# Designing an antibody against bacterial methionine–tRNA ligase

The target is a bacterial methionine–tRNA ligase, possibly a single domain of it: MAADETQVDISEFARLDLRTGTVLEAAAVEGSDKLVVMKIDIGGEVRQIVASIRASYAPESLAGKKTVVLANLKKALIRGVESHGMILAAGSPEGIVLLRPESDIDSGVRIR

The starting antibody Fv, with heavy (HC) and light (LC) chains each numbered sequentially: VH: QVQLVQSGAEVKKPGASVKVSCKASGYTSTVYTAVWVRQAPGQGLEWMGDLHYDSGITFYSENFKGRVTMTRDTSTSTVYMELSSLRSEDTAVYYCARQEYQEPEFEHWGQGTLVTVSS VL: DIQMTQSPSSLSASVGDRVTITCQASQDIYYELSWYQQKPGKAPKLLIYYTKRLEDGVPSRFSGSGSGQDYTLTISSLQPEDFATYYCLQLYRRPHTFGQGTKLEIK

Computed backbone of the complex, before any changes:
């Protein structure tokens, strides 16, 4: 997604349900060298989320990681796999870098 | 493996319209961006615009604004690009390409569709 | 709009040579730069994305580097099949823009 200089109101940001999460398990998506499917605890609920992070994160390295999750994203099919939500990440010269809480924190905490 | 198969070559007169199709096969995804790129004979590549497959939201290059329409048919896994008010300088190969979910690069390309505009 | 200026426009080199192609963006594009190879009569083929990540199936003699406005594609040991035209593409902001291309001829 390209950067856009269009401004938003704080109330527009408030529509996004951003939470902390914890990866419970992860696997490669069959037939893809880029996609990982994860089960993520977002506080009393577990979500299946697909992300294009395999180039930087081996699936077996993901369990236990804290994440930032957009929880109110519409469900999608990605290479035939259902995804409900999105983890946040940034690109860098070294690869994809996941966003995470700076300090240890419970899953399901709202991000403001 | 995703394969993108485009409709066949077209010959059009100036002032006509052309609608090029791009059918995806392989795996099923409901979120991705369909991209259209053209290349006039002996020239470089030109981004025409793109379409978010899930929502139908489009973005067009200003060079084609007002003459280009991009649509999709989710029941057939097909996207379309229609260019109206054709001119001879619209003679080109038109490619569809695809940005996969969370991947900015144009990983998959159709074979190209030659559109020739001549009197 | 972000303009991409690609250099050189064409070059000739021998098999085994090291070849360098550059793209300069008119503003920072924060690593969102990809490289494509196109042979006559064929669709472009992705080589490198996110500045330096090699697409699966692309030979390791291809590499990318850069940051900010300046980006480079390198072919470390040129092979006969590398005869093609090469394009950079910025994906930081719409409209997405290609460099004008570099035609590589192998002697």
């Amino acid at each position: 997604m390209a950067a856009d200089e269009t401004q938003v109101d704080i109330s527009e940001f408030a529509r996004l349900d951003l939470r902390t999460g914890t990866v419970l398990e992860a696997a490669a998506v069959e037939g893809s060298d880029k996609l990982v499917v994860m089960k993520i605890d977002i506080g009393g609920e577990v979500r299946q989320i697909v992300a294009s992070i395999r180039a930087s994160y081996a699936p077996e390295s993901l369990a236990g990681k804290k994440t930032v999750v957009l929880a109110n994203l519409k469900k999608a099919l990605i290479r035939g796999v259902e995804s409900h939500g999105m983890i946040l990440a940034a690109g860098s010269p070294e690869g994809i870098v996941l966003l995470r809480p700076e300090s240890d924190i419970d899953s399901g905490v709202r991000i403001r | 493996q995703v394969q993108l198969v485009q409709s066949g070559a077209e010959v059009k007169k100036p002032g006509a319209s052309v609608k090029v199709s791009c059918k995806a096969s392989g795996y099923t995804s409901t979120v991705y961006t369909a991209v259209w790129v053209r290349q006039a004979p002996g020239q470089g590549l030109e981004w025409m615009g793109d379409l978010h497959y899930d929502s139908g939201i489009t973005f067009y290059s200003e060079n084609f604004k007002g003459r280009v329409t991009m649509t999709r048919d989710t029941s057939t896994s097909t996207v379309y690009m229609e260019l109206s008010s054709l001119r001879s300088e619209d003679t080109a190969v038109y490619y569809c390409a695809r940005q996969e979910y969370q991947e900015p690069e144009f990983e998959h390309w159709g074979q190209g569709t030659l559109v020739t505009v001549s009197s | 709009d972000i303009q991409m200026t690609q250099s050189p426009s064409s070059l000739s080199a021998s098999v085994g040579d090291r070849v360098t192609i550059t793209c300069q963006a008119s503003q920072d594009i924060y690593y969102e730069l990809s490289w494509y190879q196109q042979k006559p009569g064929k669709a472009p083929k992705l080589l490198i994305y996110y500045t330096k990540r090699l697409e699966d199936g692309v030979p390791s003699r291809f590499s990318g580097s850069g940051s900010g406005q300046d980006y480079t594609l390198t072919i470390s040991s040129l092979q006969p099949e590398d005869f093609a035209t090469y394009y950079c593409l910025q994906l930081y902001r719409r409209p997405h823009t290609f460099g004008q291309g570099t035609k590589l001829e192998i002697k």

All structures and binding effects here are computed, and none has been tested experimentally.

1. With HC Tyr101Ile and LC Glu55Gln, computed binding goes down. HC Ile101 still rests against target Ile78, but LC Gln55 offers target Lys34 a hydrogen bond in place of a salt bridge. Losing that charge pairing may be the cost.

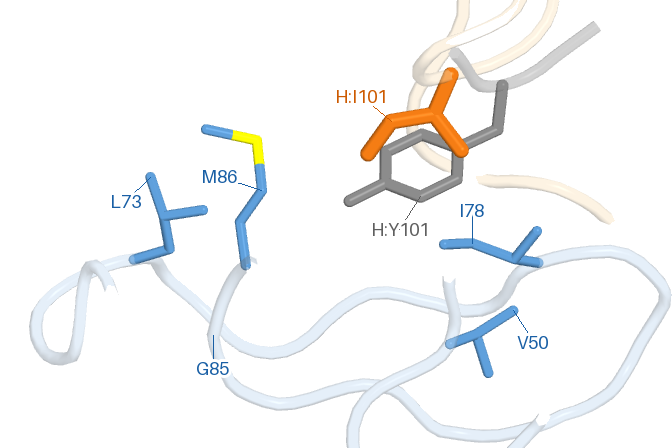
HC Tyr101Ile near target Val50, Ile78 and Met86, with the old side chain gray, the new one orange and the target blue. In every panel, a dashed line is a polar contact in that particular model; only those that persist from model to model count as bonds in the text.

2. Combining HC Gln102Trp, HC Glu103Gln and LC Glu32Tyr sends computed binding sharply down. The two HC residues had hydrogen-bonded to target Ser52, and HC Glu103 also paired with target Lys34. The mutant cannot be placed reliably, so its contacts offer no explanation.

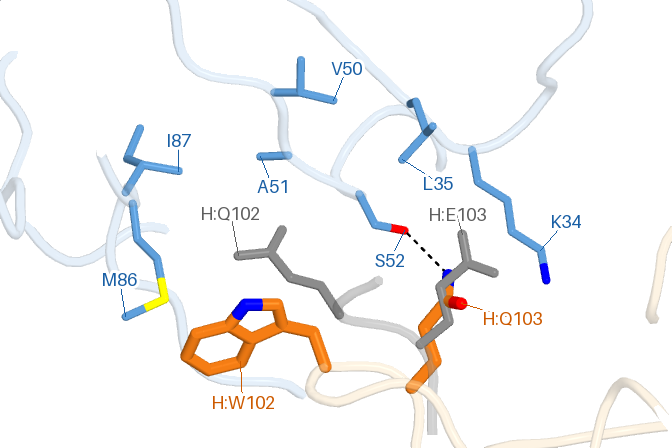
HC Gln102Trp and Glu103Gln near target Lys34, Ser52 and Met86.

3. HC Thr28Asp with HC Gln102Met lowers computed binding. HC Thr28 lay against target Leu77 and made backbone hydrogen bonds to Arg79 and Gly80, whereas aspartate only grazes them. HC Met102 trades a hydrogen bond to the target's Ser52 backbone for contact with Met86. Either loss could matter.

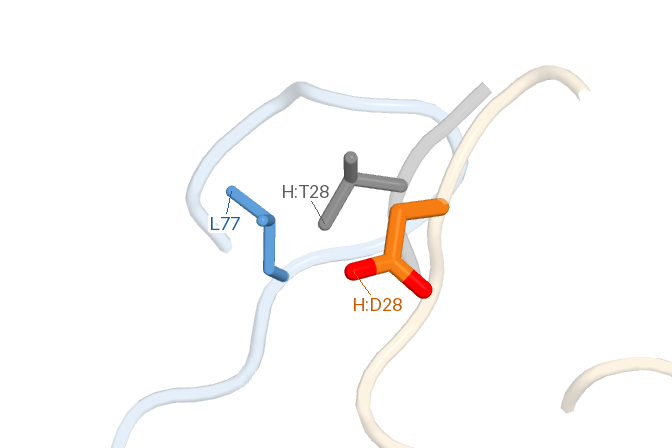
HC Thr28Asp beside target Leu77.

4. Computed binding falls with HC Ser29Ala, LC Tyr31Lys and LC Arg94Lys. Lacking a hydroxyl, HC Ala29 cannot keep serine's hydrogen bond to the target's Arg79 backbone, and HC Thr28 loses its bond there too. This may outweigh the new salt bridge from LC Lys31 to target Glu94. LC position 94 makes no lasting contact either way.

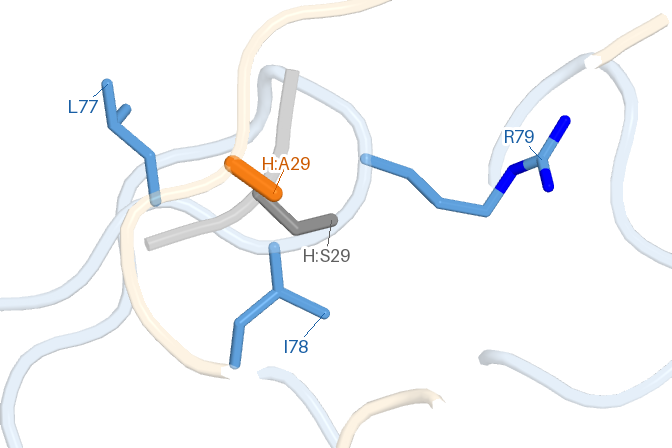
HC Ser29Ala beside target Leu77, Ile78 and Arg79.

5. HC Tyr27Phe and HC Thr28Leu raise computed binding, and this mutant becomes the parent. HC Phe27 gives up tyrosine's hydrogen bond and most of its contact with target Arg79. HC Leu28 keeps the backbone bonds to target Arg79 and Gly80 and now nestles against both instead of Leu77, plausibly shielding those bonds from water.

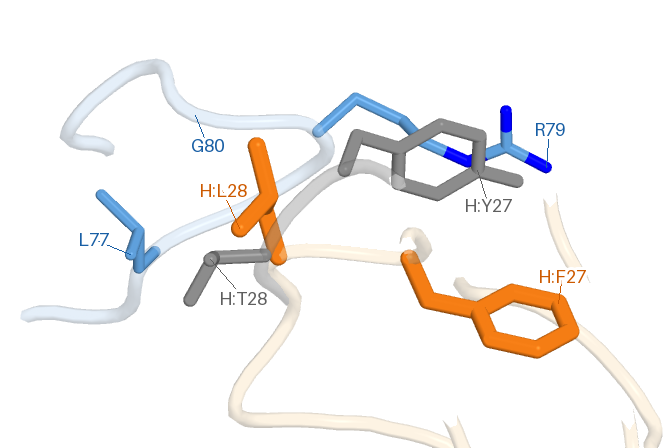
HC Tyr27Phe and Thr28Leu near target Leu77, Arg79 and Gly80.

6. With HC Glu103Asp and LC Tyr30Ile, computed binding goes up, and both carry forward. The shorter HC Asp103 still hydrogen-bonds to target Ser52 but loses the salt bridge to Lys34. LC position 30 has no steady contact before or after, while LC Arg53 now meets target Pro93. These contacts do not clearly explain the gain.

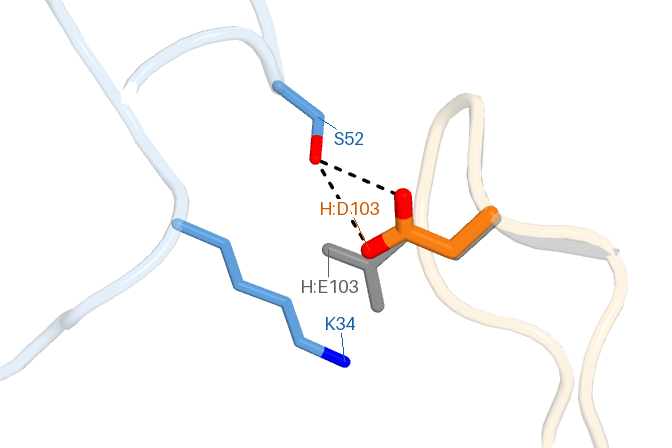
HC Glu103Asp beside target Lys34 and Ser52.

7. HC Tyr101Pro and LC Tyr31Trp bring a steep drop in computed binding. The tyrosines had covered target Ile78 and Pro93, respectively, and the mutant has no dependable modeled position. Proline restricts the backbone and might distort the HC CDR3 loop.

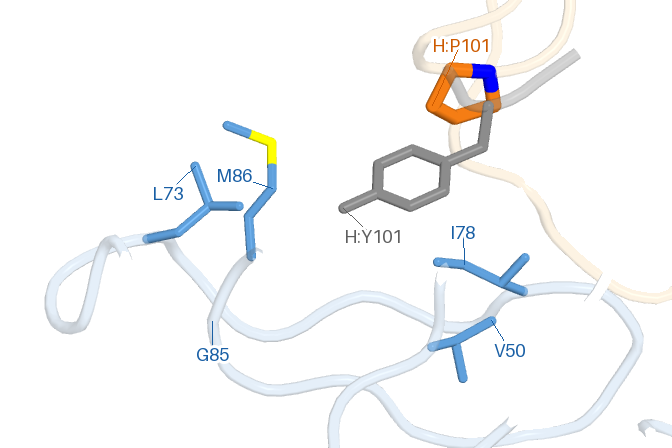
HC Tyr101Pro, overlaid on the parent's pose, near target Val50, Ile78 and Met86.

8. Pairing HC Tyr101Pro with HC Asp103Thr also takes computed binding far down. These positions had contacted target Ile78 and Ser52, and again the placement is uncertain. Proline is the common suspect, though it is never tested alone.

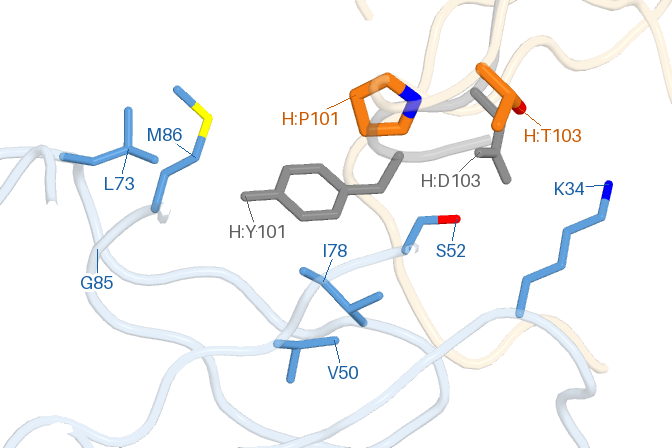
HC Tyr101Pro and Asp103Thr, overlaid on the parent's pose, near target Lys34, Ser52 and Ile78.

9. For HC Gln102Arg with LC Tyr50Phe, computed binding falls a long way. HC Arg102 leans on target Met86 instead of bonding to the Ser52 backbone. LC Phe50 stays against target Gly91 and Ser92 and adds Pro93, but lacks the hydroxyl that bonded to Gly91's backbone. A new salt bridge from HC Glu100 to target Arg79 apparently cannot compensate.

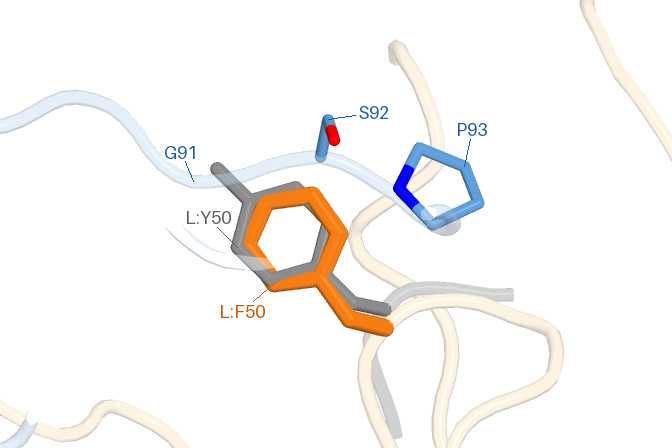
LC Tyr50Phe beside target Gly91, Ser92 and Pro93.

10. HC Leu28Thr, Ser29Trp and Val31Trp together cut computed binding heavily. In the parent, these residues follow the target closely from Ala76 to Gly80. Tryptophans may be too bulky here, although the mutant's placement is too uncertain to show it.

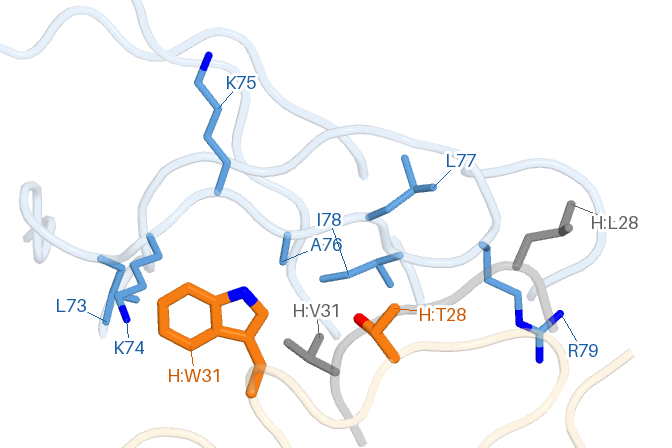
HC Leu28Thr and Val31Trp along target Leu73 to Arg79.

11. Computed binding rises with HC His52Tyr, LC Arg53Met and LC Asp56Arg, making this the new parent. LC Asp56 sat near target Asp33, and arginine replaces that like-charge pairing with direct contact, probably relieving repulsion. LC Met53 lies against target Gly95 where arginine met Pro93, and LC Tyr49 gains contact with target Lys34. HC position 52 has no steady contact with either residue in place. No substitution can be credited alone.

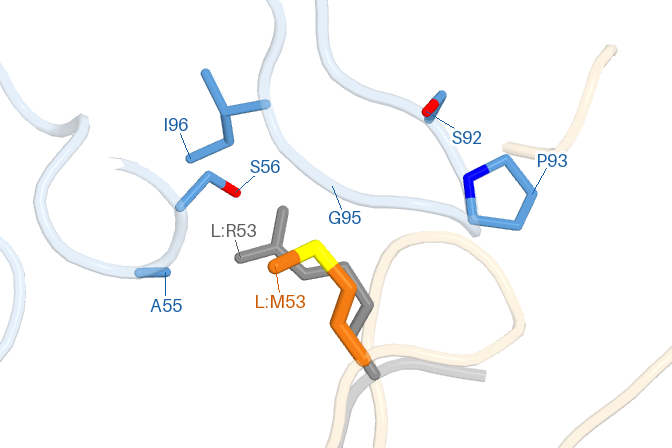
LC Arg53Met near target Ser92, Pro93 and Gly95.

12. HC Ser29Leu plus HC Val31Tyr drives computed binding down sharply. HC Leu29 loses serine's bond to target Arg79. HC Tyr31 keeps target Ala76 and bonds to the Lys74 backbone, but leaves Ile78. The backbone bonds from HC Leu28 and Thr30 also disappear, suggesting that larger side chains push the loop out of position.

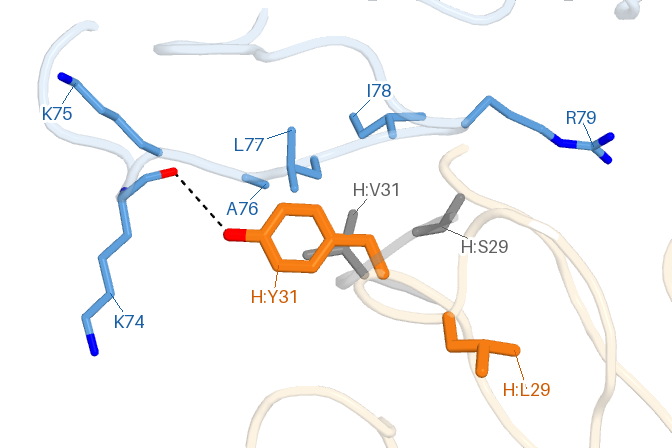
HC Ser29Leu and Val31Tyr along target Lys74 to Arg79.

13. With HC Glu105Arg and LC Arg94Tyr, computed binding plunges. The salt bridge from HC Glu105 to target Lys34 gives way to adjacent positive charges, a likely penalty. HC Asp103 also loses its bond to target Ser52, and LC Tyr94 drops arginine's contact with target Ala2.

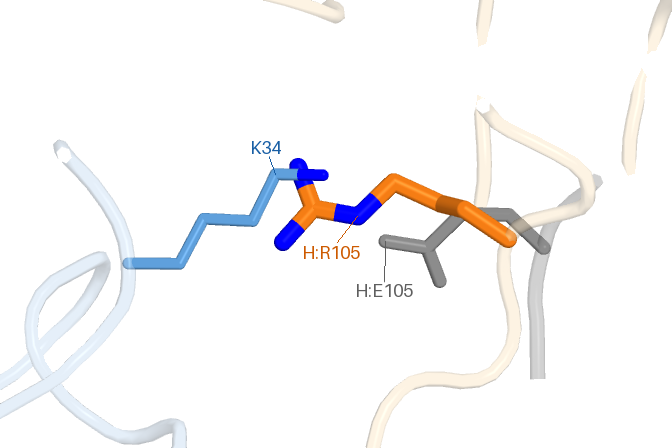
HC Glu105Arg beside target Lys34.

14. HC Leu28Ile and HC Glu107Gln reduce computed binding. HC Ile28 keeps the backbone bonds to target Arg79 and Gly80 but not leucine's snug fit, perhaps because it branches closer to the backbone. Neutral HC Gln107 removes a like-charge pairing with target Asp33, but also the salt bridge to Lys34.

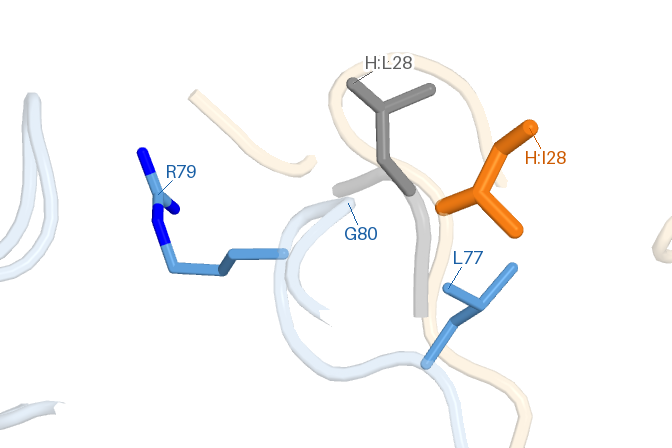
HC Leu28Ile near target Leu77, Arg79 and Gly80.

15. Computed binding goes far down with HC Leu28Thr, LC Glu32Leu and LC Arg56Asp. LC Glu32 had only brushed target Met1. The other substitutions remove the leucine beside target Arg79 and restore an acid that once sat near Asp33. Both are plausible costs, but no trustworthy complex emerges.

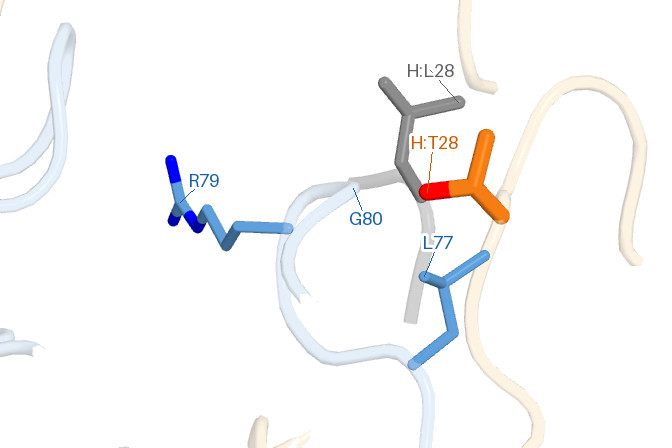
HC Leu28Thr near target Leu77, Arg79 and Gly80.

16. HC Leu28Thr with LC Met53Arg causes a large fall in computed binding. HC Thr28 still bonds to target Gly80 but loses the backbone bond to Arg79, while LC position 53 shifts from target Gly95 to Pro93. New salt bridges to target Lys34 and Asp33 come with the loss of one to Glu5. At least one of the two replaced residues seems important.

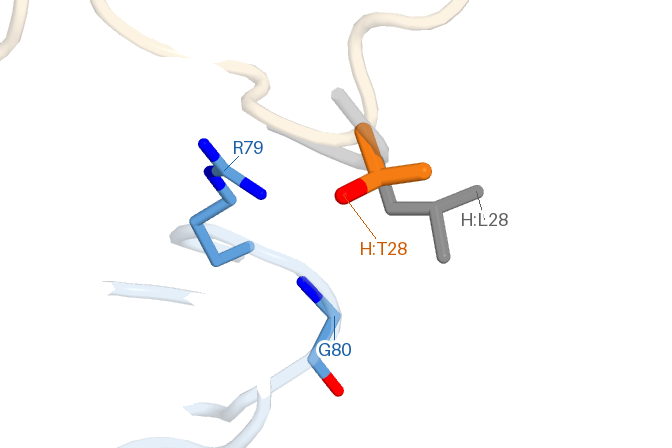
HC Leu28Thr beside target Arg79 and Gly80.

17. HC Phe27Arg and HC Thr30Ser bring computed binding down. HC Arg27 bonds to the backbone of target Glu30 and Arg79, where phenylalanine made little contact. HC Ser30 keeps its hydrogen bonds to target Leu77 but, without threonine's methyl group, loses the close fit. HC Leu28 also loosens against target Arg79 and Gly80, so the lost packing may outweigh the added bonds.

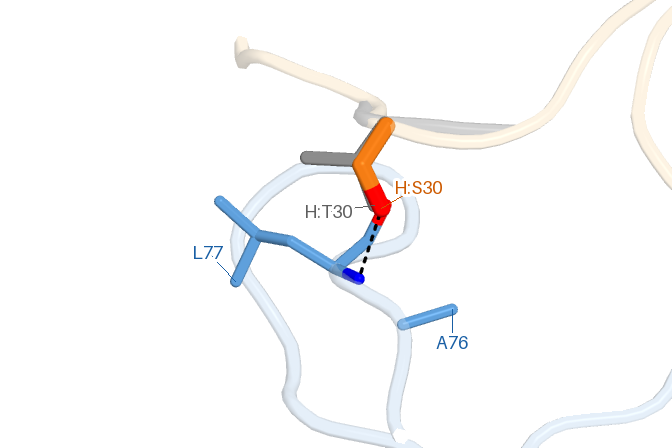
HC Thr30Ser beside target Ala76 and Leu77.

The best design is mutant 11, with computed binding far above the start and a confidently modeled interface. It carries HC Tyr27Phe, Thr28Leu, His52Tyr and Glu103Asp, plus LC Tyr30Ile, Arg53Met and Asp56Arg.

Its sequence is: VH: QVQLVQSGAEVKKPGASVKVSCKASGFLSTVYTAVWVRQAPGQGLEWMGDLYYDSGITFYSENFKGRVTMTRDTSTSTVYMELSSLRSEDTAVYYCARQEYQDPEFEHWGQGTLVTVSS VL: DIQMTQSPSSLSASVGDRVTITCQASQDIIYELSWYQQKPGKAPKLLIYYTKMLERGVPSRFSGSGSGQDYTLTISSLQPEDFATYYCLQLYRRPHTFGQGTKLEIK

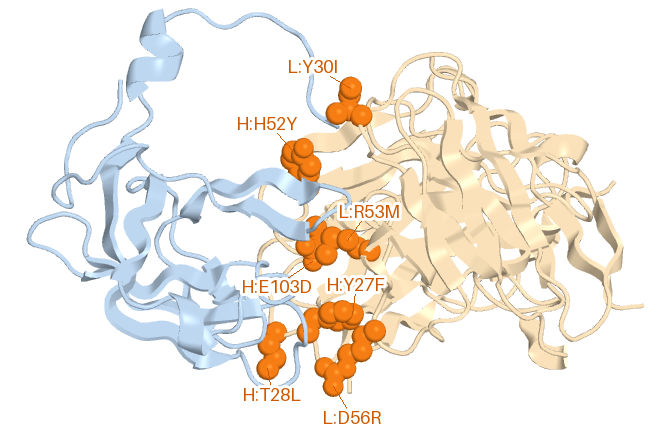
The final complex, with the target pale blue, the antibody pale orange and side chains that differ from the start as orange spheres.

Because substitutions were tested in groups, the preferences at individual positions are inferences. Along target Ala76 to Gly80, the predictions favor an HC loop held close by backbone hydrogen bonds: leucine at 28, small hydroxyl-bearing residues at 29 and 30, and a compact valine at 31. They also favor HC Tyr101 against target Ile78, with HC Gln102 and Asp103 bonding to target Ser52.

Target Lys34 appears to want acidic partners at HC 105, HC 107 and LC 55, while neighboring Asp33 is better matched by arginine at LC 56. Target Gly91 to Gly95 suits tyrosines at LC 31 and 50 and methionine at LC 53, with LC Lys52 pairing with target Glu94.

The predictions argue against bulky residues at HC 29 and 31, proline at HC 101, replacing HC Gln102, and a positive charge at HC 105. They also caution against accepting a new salt bridge at the expense of the existing backbone bonds and close packing.